A nanobody against a tapeworm E3 ubiquitin ligase, followed substitution by substitution

The target is an E3 ubiquitin protein ligase from the tapeworm family Hymenolepididae, possibly a single domain of it. Enzymes of this class help attach ubiquitin to other proteins.

Target sequence: MKRKYERLRKIEQSHNADEVLLAEIQDYKEQLACPTCKTHKKDAILTKCFHVFCLNCLKTRYETRNRKCPKCNATFGANDYHRIYLT

The starting design was a nanobody of 118 residues.

Starting nanobody sequence: QVQLVETGGGLVQAGGSLRLSCATSGFIPLFSLEGWYRQAPGKERELVASINKGGRPSYADSVKGRFTISRDNAKNTISLEMNSLKPDDTAVYYCNIYDLVRDEPHNWGQGTQVTVSS

The predicted pose of the binder on its target:
């Protein structure tokens, strides 16, 4: 699986990838999107339950007092979400 | 399946240093985030540091500037260099690999005890 990801990444960067391989790359990119908004990429982690979302979704939930993990419903506070970097 | 073995813990005086190592074996998920966590007595386990496939680290505020996470791809190890240790750093330290596609951590290992005396 690691070799498949690196091969697909090289194909995408080459600008010569065929339509089937580009669809596979797009499917992997969608799996890395935030599961709540499905728009932004995963770039924040809840440090107590370790579930990953985009920072915007977690910040918005904190600010609107809906302070529960979207996946497991565990309560989180202001210091319980942190930025991470996928790339 | 992935196996994780933590080593390098011990007893040190405040201001001292330790280097933790995490030996990984088995298949690492295609999209993953590797990290170090800790759990002090009576407290919840918390993320301390993480590192992506490109080598970019992220740190909890409580350890920033004192701890360094790194990966050695040739040895399949993830390391945590801990400097300027404080008694508050006393905990069992765990490494883990978070699967970004399945949105879940791997099974936790035994961890390695770090004790910082004042």
């Amino acid at each position: 699986m690691k070799r498949k990801y690196e091969r697909l990444r090289k194909i995408e960067q080459s600008h010569n990838a065929d339509e089937v391989l580009l669809a596979e790359i797009q499917d992997y990119k969608e799996q890395l999107a935030c599961p709540t908004c499905k728009t932004h990429k995963k770039d924040a982690i809840l440090t107590k339950c370790f579930h990953v979302f985009c920072l915007n979704c977690l910040k918005t939930r904190y600010e609107t007092r809906n302070r529960k993990c979207p996946k497991c419903n565990a309560t989180f506070g202001a210091n319980d979400y942190h930025r991470i970097y996928l790339t | 399946q992935v196996q994780l073995v933590e080593t390098g813990g011990g007893l040190v005086q405040a201001g001292g240093s330790l280097r933790l190592s995490c030996a990984t074996s088995g298949f690492i998920p295609l999209f993953s985030l590797e990290g170090w966590y800790r759990q002090a007595p009576g407290k919840e386990r918390e993320l301390v540091a993480s590192i992506n496939k490109g080598g970019r680290p992220s740190y909890a505020d409580s350890v920033k500037g004192r701890f360094t996470i790194s990966r050695d791809n040739a040895k399949n190890t993830i390391s945590l260099e801990m400097n300027s240790l404080k008694p508050d750093d006393t905990a069992v330290y765990y490494c883990n690999i978070y699967d970004l596609v399945r949105d879940e951590p791997h099974n936790w290992g035994q961890g390695t005890q770090v004790t910082v005396s004042s």

How this nanobody sat on the target was unclear: the model gave no placement that could be trusted, so no starting contacts can be described. Structures and outcomes alike were computed, not measured; wherever binding is said to rise or fall, that is a calculation's forecast. Each mutant was compared with the reference, the best design so far, and replaced it only if it was predicted to be better.

The first mutant carried L33V, in CDR1. The score put it level with the starting design, which stayed the reference. Neither version settled into a trustworthy placement, so there are no contacts to explain the tie. Valine is a slightly smaller oily side chain than leucine, a mild change.

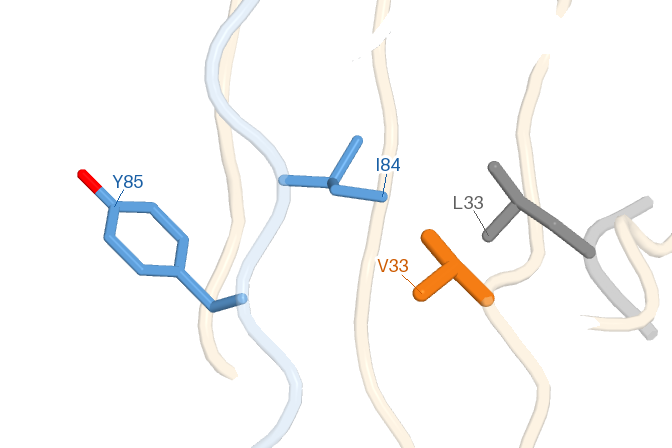
L33V with the target's I84 and Y85; the old side chain is gray, the new one orange and the target's residues blue. These views use one predicted model apiece and draw its polar contacts as dashes; the text counts only contacts that most of the models share.

Next came Y98L, in CDR3. Computed binding went up by a large margin, and L98 was carried forward. The binder now had a believable placement, with L98 in marginal contact with the target's I45, F50 and V52. Without a trustworthy earlier pose, the gain cannot be traced to particular contacts, though an oily leucine plausibly suits such oily neighbors better than tyrosine with its polar hydroxyl.

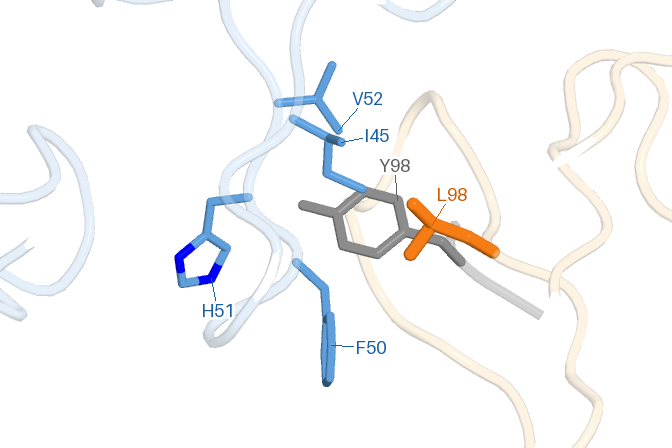
Y98L with the target's I45, F50, H51 and V52.

N52M, in CDR2, was strongly disfavored by the calculation, and the reference stood. The N52 side chain had hydrogen-bonded to the backbone of the target's Y85 and T87 and rested against Y85; M52 lay against L86 instead. Elsewhere, the binder's L100 lost its contact with L86, V101 lost a backbone hydrogen bond to K42, and S58 moved from I84 to Y85. With so much changing at once, the contacts do not show which loss mattered most.

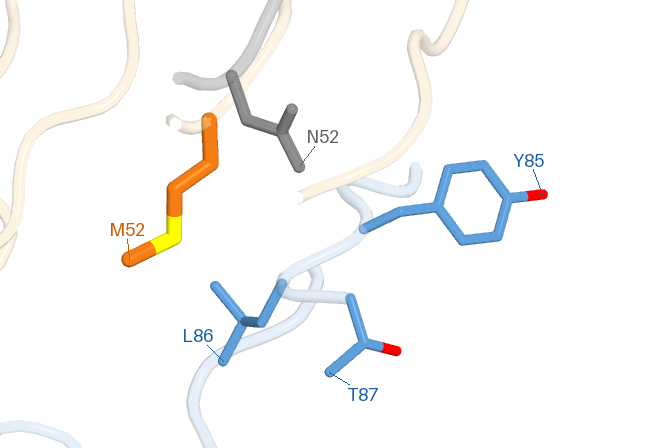
N52M with the target's Y85, L86 and T87.

The following mutant combined F27L in CDR1 with D103T in CDR3. It was inferior by the score and was dropped. Residue 27 had no lasting target contact in either form. D103 had formed salt bridges with the target's K42 and K71, lain against H51 and V52, and hydrogen-bonded through its side chain to the backbone of V52. T103 kept only packing against K42 and a hydrogen bond to K71. Losing a negative charge between two lysines is a likely reason, although the paired test does not isolate it.

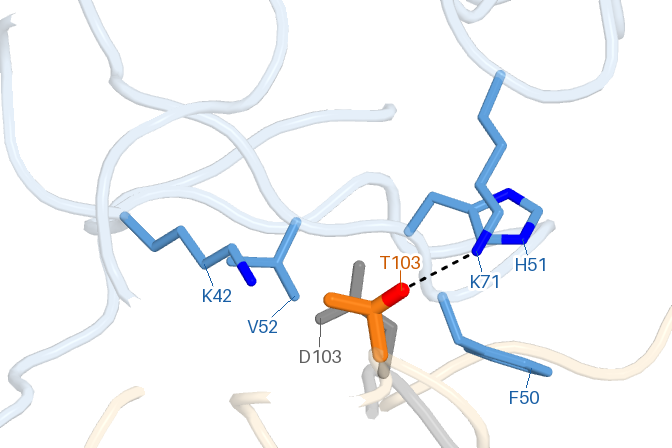
D103T with the target's K42, F50, H51, V52 and K71.

S58T, in CDR2, was predicted to be harmful, so S58 stayed. The serine side chain had hydrogen-bonded to the backbone of the target's R83 and touched I84. Threonine gave up both contacts and leaned on Y85. The extra bulk may have fitted poorly here.

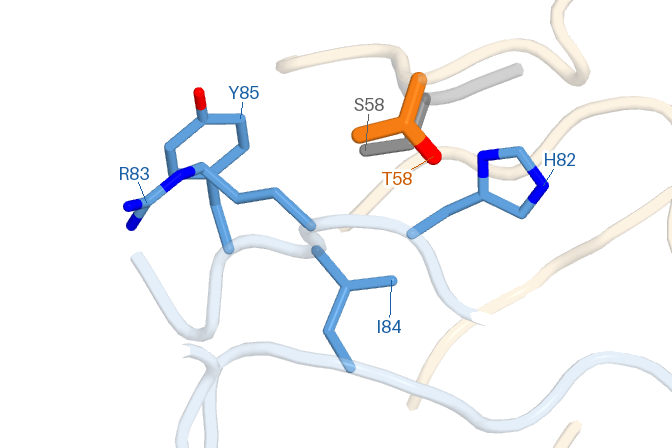
S58T with the target's H82, R83, I84 and Y85.

Two CDR3 leucines were then changed together, L98I and L100I. Computed binding went down, and the reference was kept. I98 actually packed more firmly than L98 against the target's I45 and F50, while I100 kept its predecessor's packing on L86 and backbone hydrogen bond to K42. The losses were at a distance: the framework residue L47 no longer touched I45 or shared a backbone hydrogen bond with T47. Isoleucine's different shape may have shifted the binder slightly, but the test cannot say which substitution was responsible.

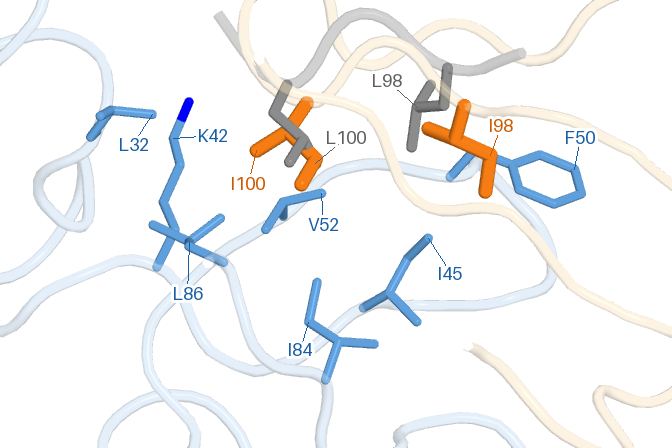
L98I and L100I with the target's L32, K42, I45, F50, V52, I84 and L86.

Position 58 was revisited with S58I. This mutant too was disfavored by the calculation and set aside. I58 touched both I84 and Y85 of the target, but the serine's hydrogen bond to the backbone of R83 was gone. So were L47's contacts with I45 and T47, and N52's packing on Y85. As with threonine, a side chain larger than serine may simply have been too big for the space.

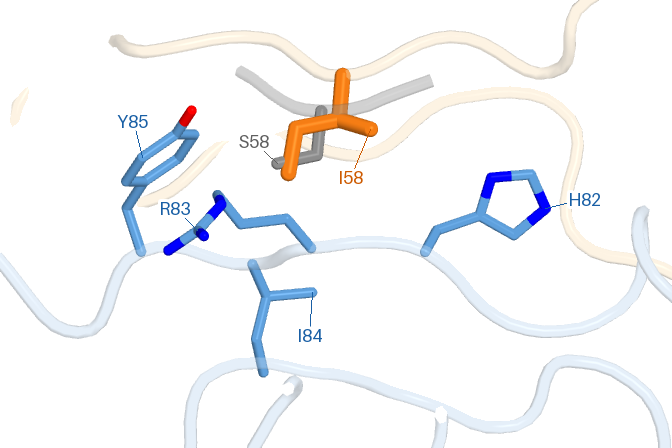
S58I with the target's H82, R83, I84 and Y85.

F27D, in CDR1, swapped an aromatic ring for a negative charge. It was predicted to be harmless, matching the reference without replacing it. Neither F27 nor D27 held any lasting contact with the target, which fits the lack of effect.

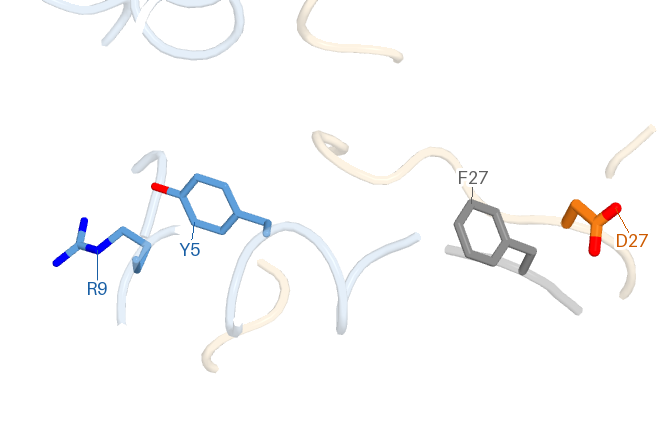
F27D with the target's Y5 and R9.

F31G, also in CDR1, removed a whole side chain. The mutant was superior by the score and became the new reference. F31 had packed against the target's Y28 and L32; G31 instead made a backbone hydrogen bond to Y28. Since packing was lost, the contacts explain the gain only in part; relief from a bulky ring in a tight spot is one possibility.

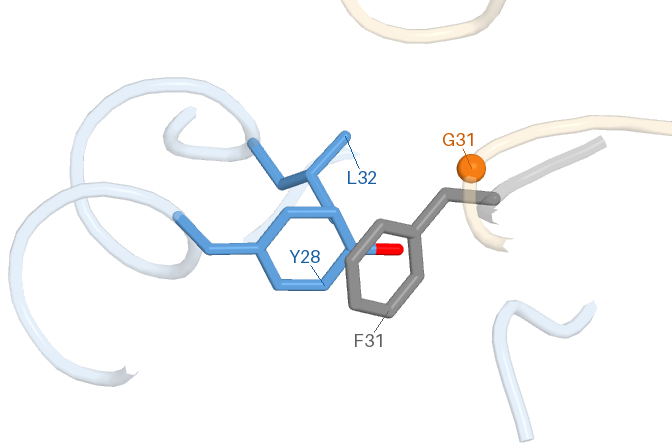
F31G with the target's Y28 and L32.

The next mutant joined L33D in CDR1 to P57F in CDR2. Computed binding fell sharply, and neither substitution was kept. In the reference, L33 lay against the target's I84, and P57 brushed Y85. With both changed, the model no longer offered a dependable placement. A charged aspartate is a poor partner for oily I84, which may explain part of the fall, but P57F could have contributed.

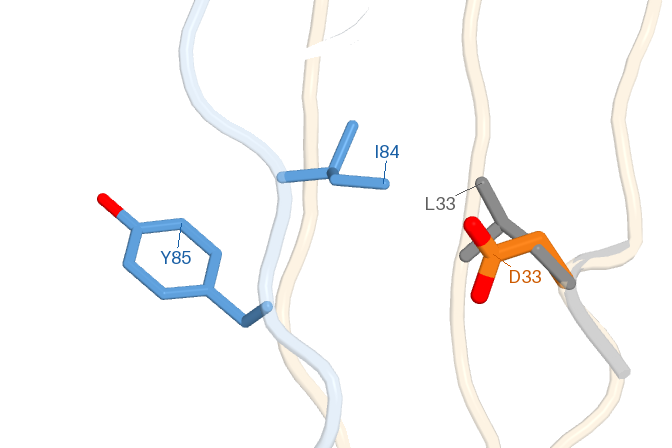
L33D, with the mutant laid onto the earlier design's pose, near the target's I84 and Y85.

R56Y in CDR2 and L98F in CDR3 were tested as a pair. The pair was heavily disfavored by the calculation, and the reference did not change. Y56 packed on the target's Y85 just as R56 had. F98 packed on F50 and V52 but lost the light contact with I45. These contacts do not account for so large a drop. An aromatic ring at 98 may be too bulky, which would also agree with the earlier result for tyrosine, but R56Y cannot be cleared.

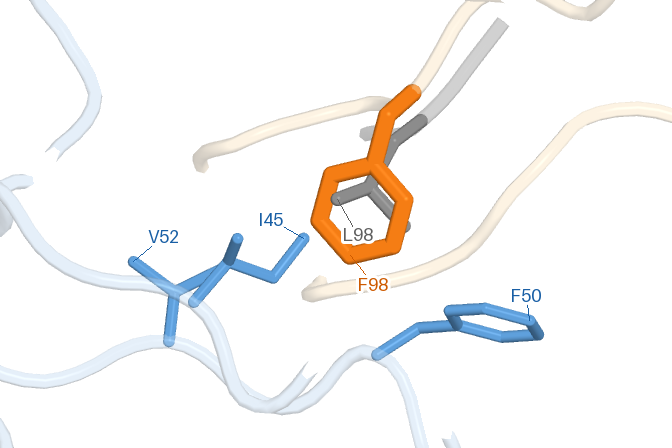
L98F with the target's I45, F50 and V52.

Another pair, N52H and G54A, fell within CDR2. It was predicted to be helpful, and both substitutions entered the reference. N52 had hydrogen-bonded to the backbone of the target's Y85 and T87 and packed on Y85 and L86; H52 kept only the packing on L86. G54 had made no lasting contact, whereas A54 just grazed L86 and T87. The gain came despite the lost hydrogen bonds, so the contacts leave it largely unexplained, and the credit cannot be divided.

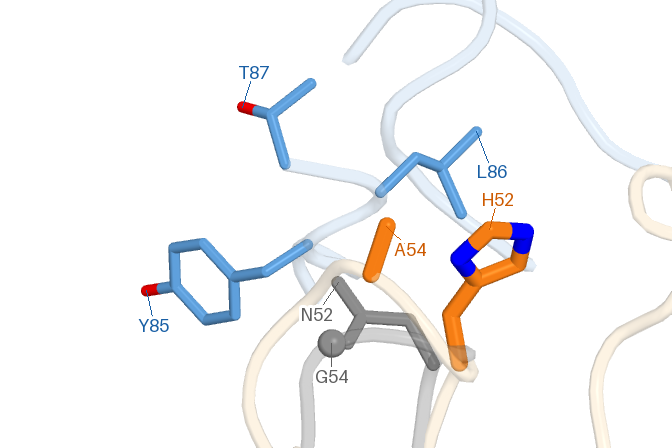
N52H and G54A with the target's Y85, L86 and T87.

R102K, in CDR3, exchanged one positively charged side chain for another. The score dropped steeply, and R102 was retained. Both residues made the same hydrogen bond to the target's K71 through their own backbone, so the listed contacts give no reason. Nor does net charge, which was unchanged.

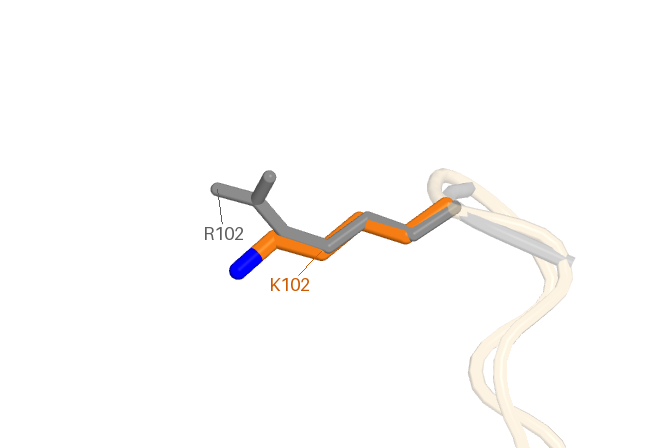
R102K, with no target residue close enough to be drawn.

P57A in CDR2 was paired with E104T in CDR3. The calculation saw no real difference, and the reference remained. Alanine touched the target's Y85 as lightly as proline had, and position 104 had no lasting contact before or after. With so little altered at the interface, a neutral result is unsurprising.

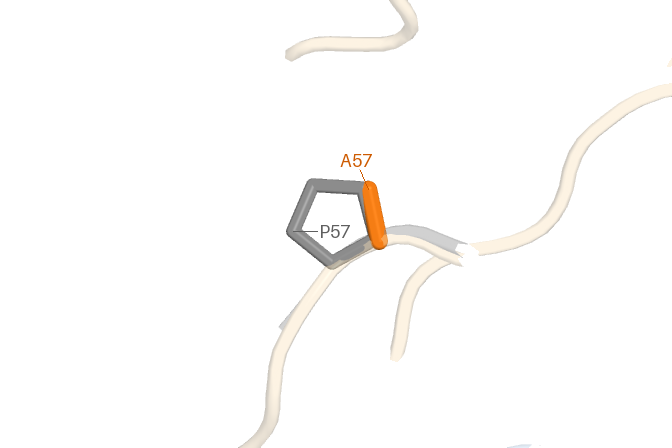
P57A, with the old binder laid onto the new pose and no target residue close enough to be drawn.

G31F returned phenylalanine to CDR1, alongside P105L in CDR3. The mutant was inferior by the score, leaving the reference in place. F31 regained its packing on the target's Y28 and L32, and L105 packed on F50, which P105 had only grazed. In CDR3, L100 gained contact with V52, but V101 and R102 lost backbone hydrogen bonds to K42 and K71, and D103 lost its salt bridge with K42. That weaker charge pairing may have outweighed the added packing, though the two substitutions cannot be separated.

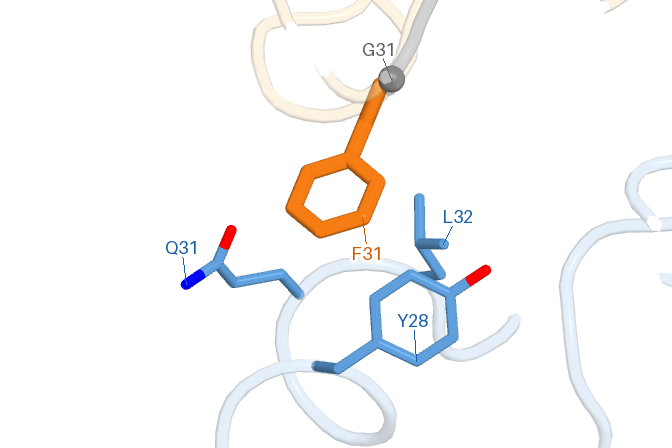
G31F with the target's Y28, Q31 and L32.

H52N, in CDR2, was tested with P105L. Computed binding was essentially unchanged, so H52 and P105 stayed. N52 recovered its side-chain hydrogen bonds to the backbone of the target's Y85 and T87 and its packing on Y85, while L105 packed on F50. Against that, L100 lost L86, and V101 and R102 lost their backbone hydrogen bonds to K42 and K71. Gains and losses may have roughly cancelled.

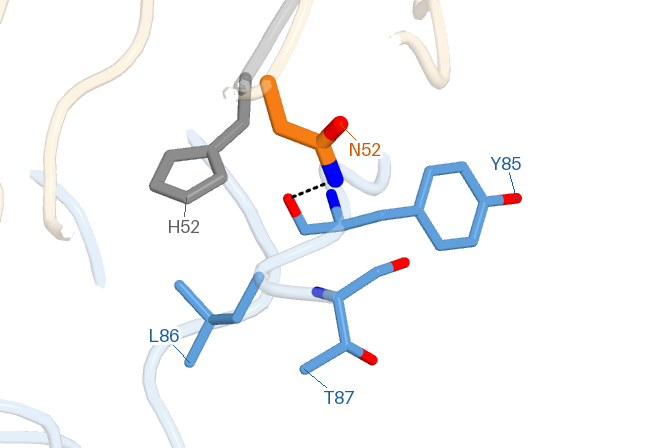
H52N with the target's Y85, L86 and T87.

The overall best was therefore the mutant that had brought in N52H and G54A, which also carried Y98L and F31G. It was far superior to the starting design by the score, and its predicted placement was a confident one.

Final nanobody sequence: QVQLVETGGGLVQAGGSLRLSCATSGFIPLGSLEGWYRQAPGKERELVASIHKAGRPSYADSVKGRFTISRDNAKNTISLEMNSLKPDDTAVYYCNILDLVRDEPHNWGQGTQVTVSS

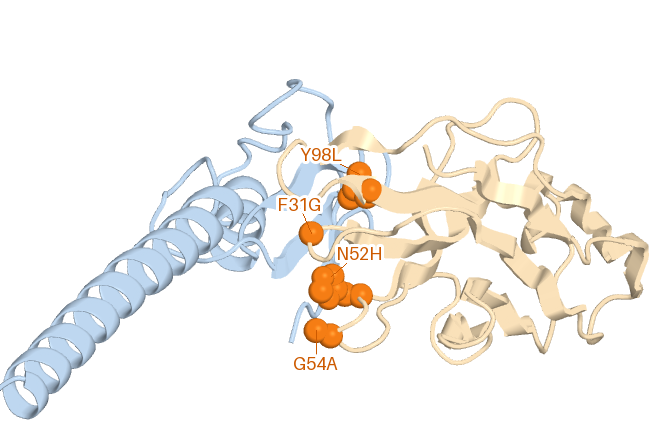
The whole final complex, with the target pale blue, the binder pale orange, and the side chains that differ from the start shown as orange spheres.

For this target, the predictions favor a binder whose CDR3 supplies both charge and grease. D103 should stay acidic, facing the target's K42 and K71. Leucine is the best choice seen at 98, near I45, F50 and V52; tyrosine did much worse, while phenylalanine and isoleucine failed only in company with other changes. L100 packs on L86 and is best left alone, and so is R102, although the contacts do not show why lysine failed. In CDR2, S58 should stay small, since threonine and isoleucine both lowered the score; its hydrogen bond to R83 is absent from the final interface, so size is the safer guide. Position 52 accepted asparagine or histidine, both polar, but not methionine. In CDR1, an oily residue at 33 suits I84, and aspartate there looks risky, while glycine is preferred to phenylalanine at 31. The framework residues Y37, R45 and W108, against F50, and L47, against I45 and T47, complete the interface but were never varied. Positions 27, 57 and 104 offer more freedom, though phenylalanine at 57 remains suspect. Above all, the predictions warn against giving up the charge at 103, adding bulk at 58, or judging a substitution by its new packing alone.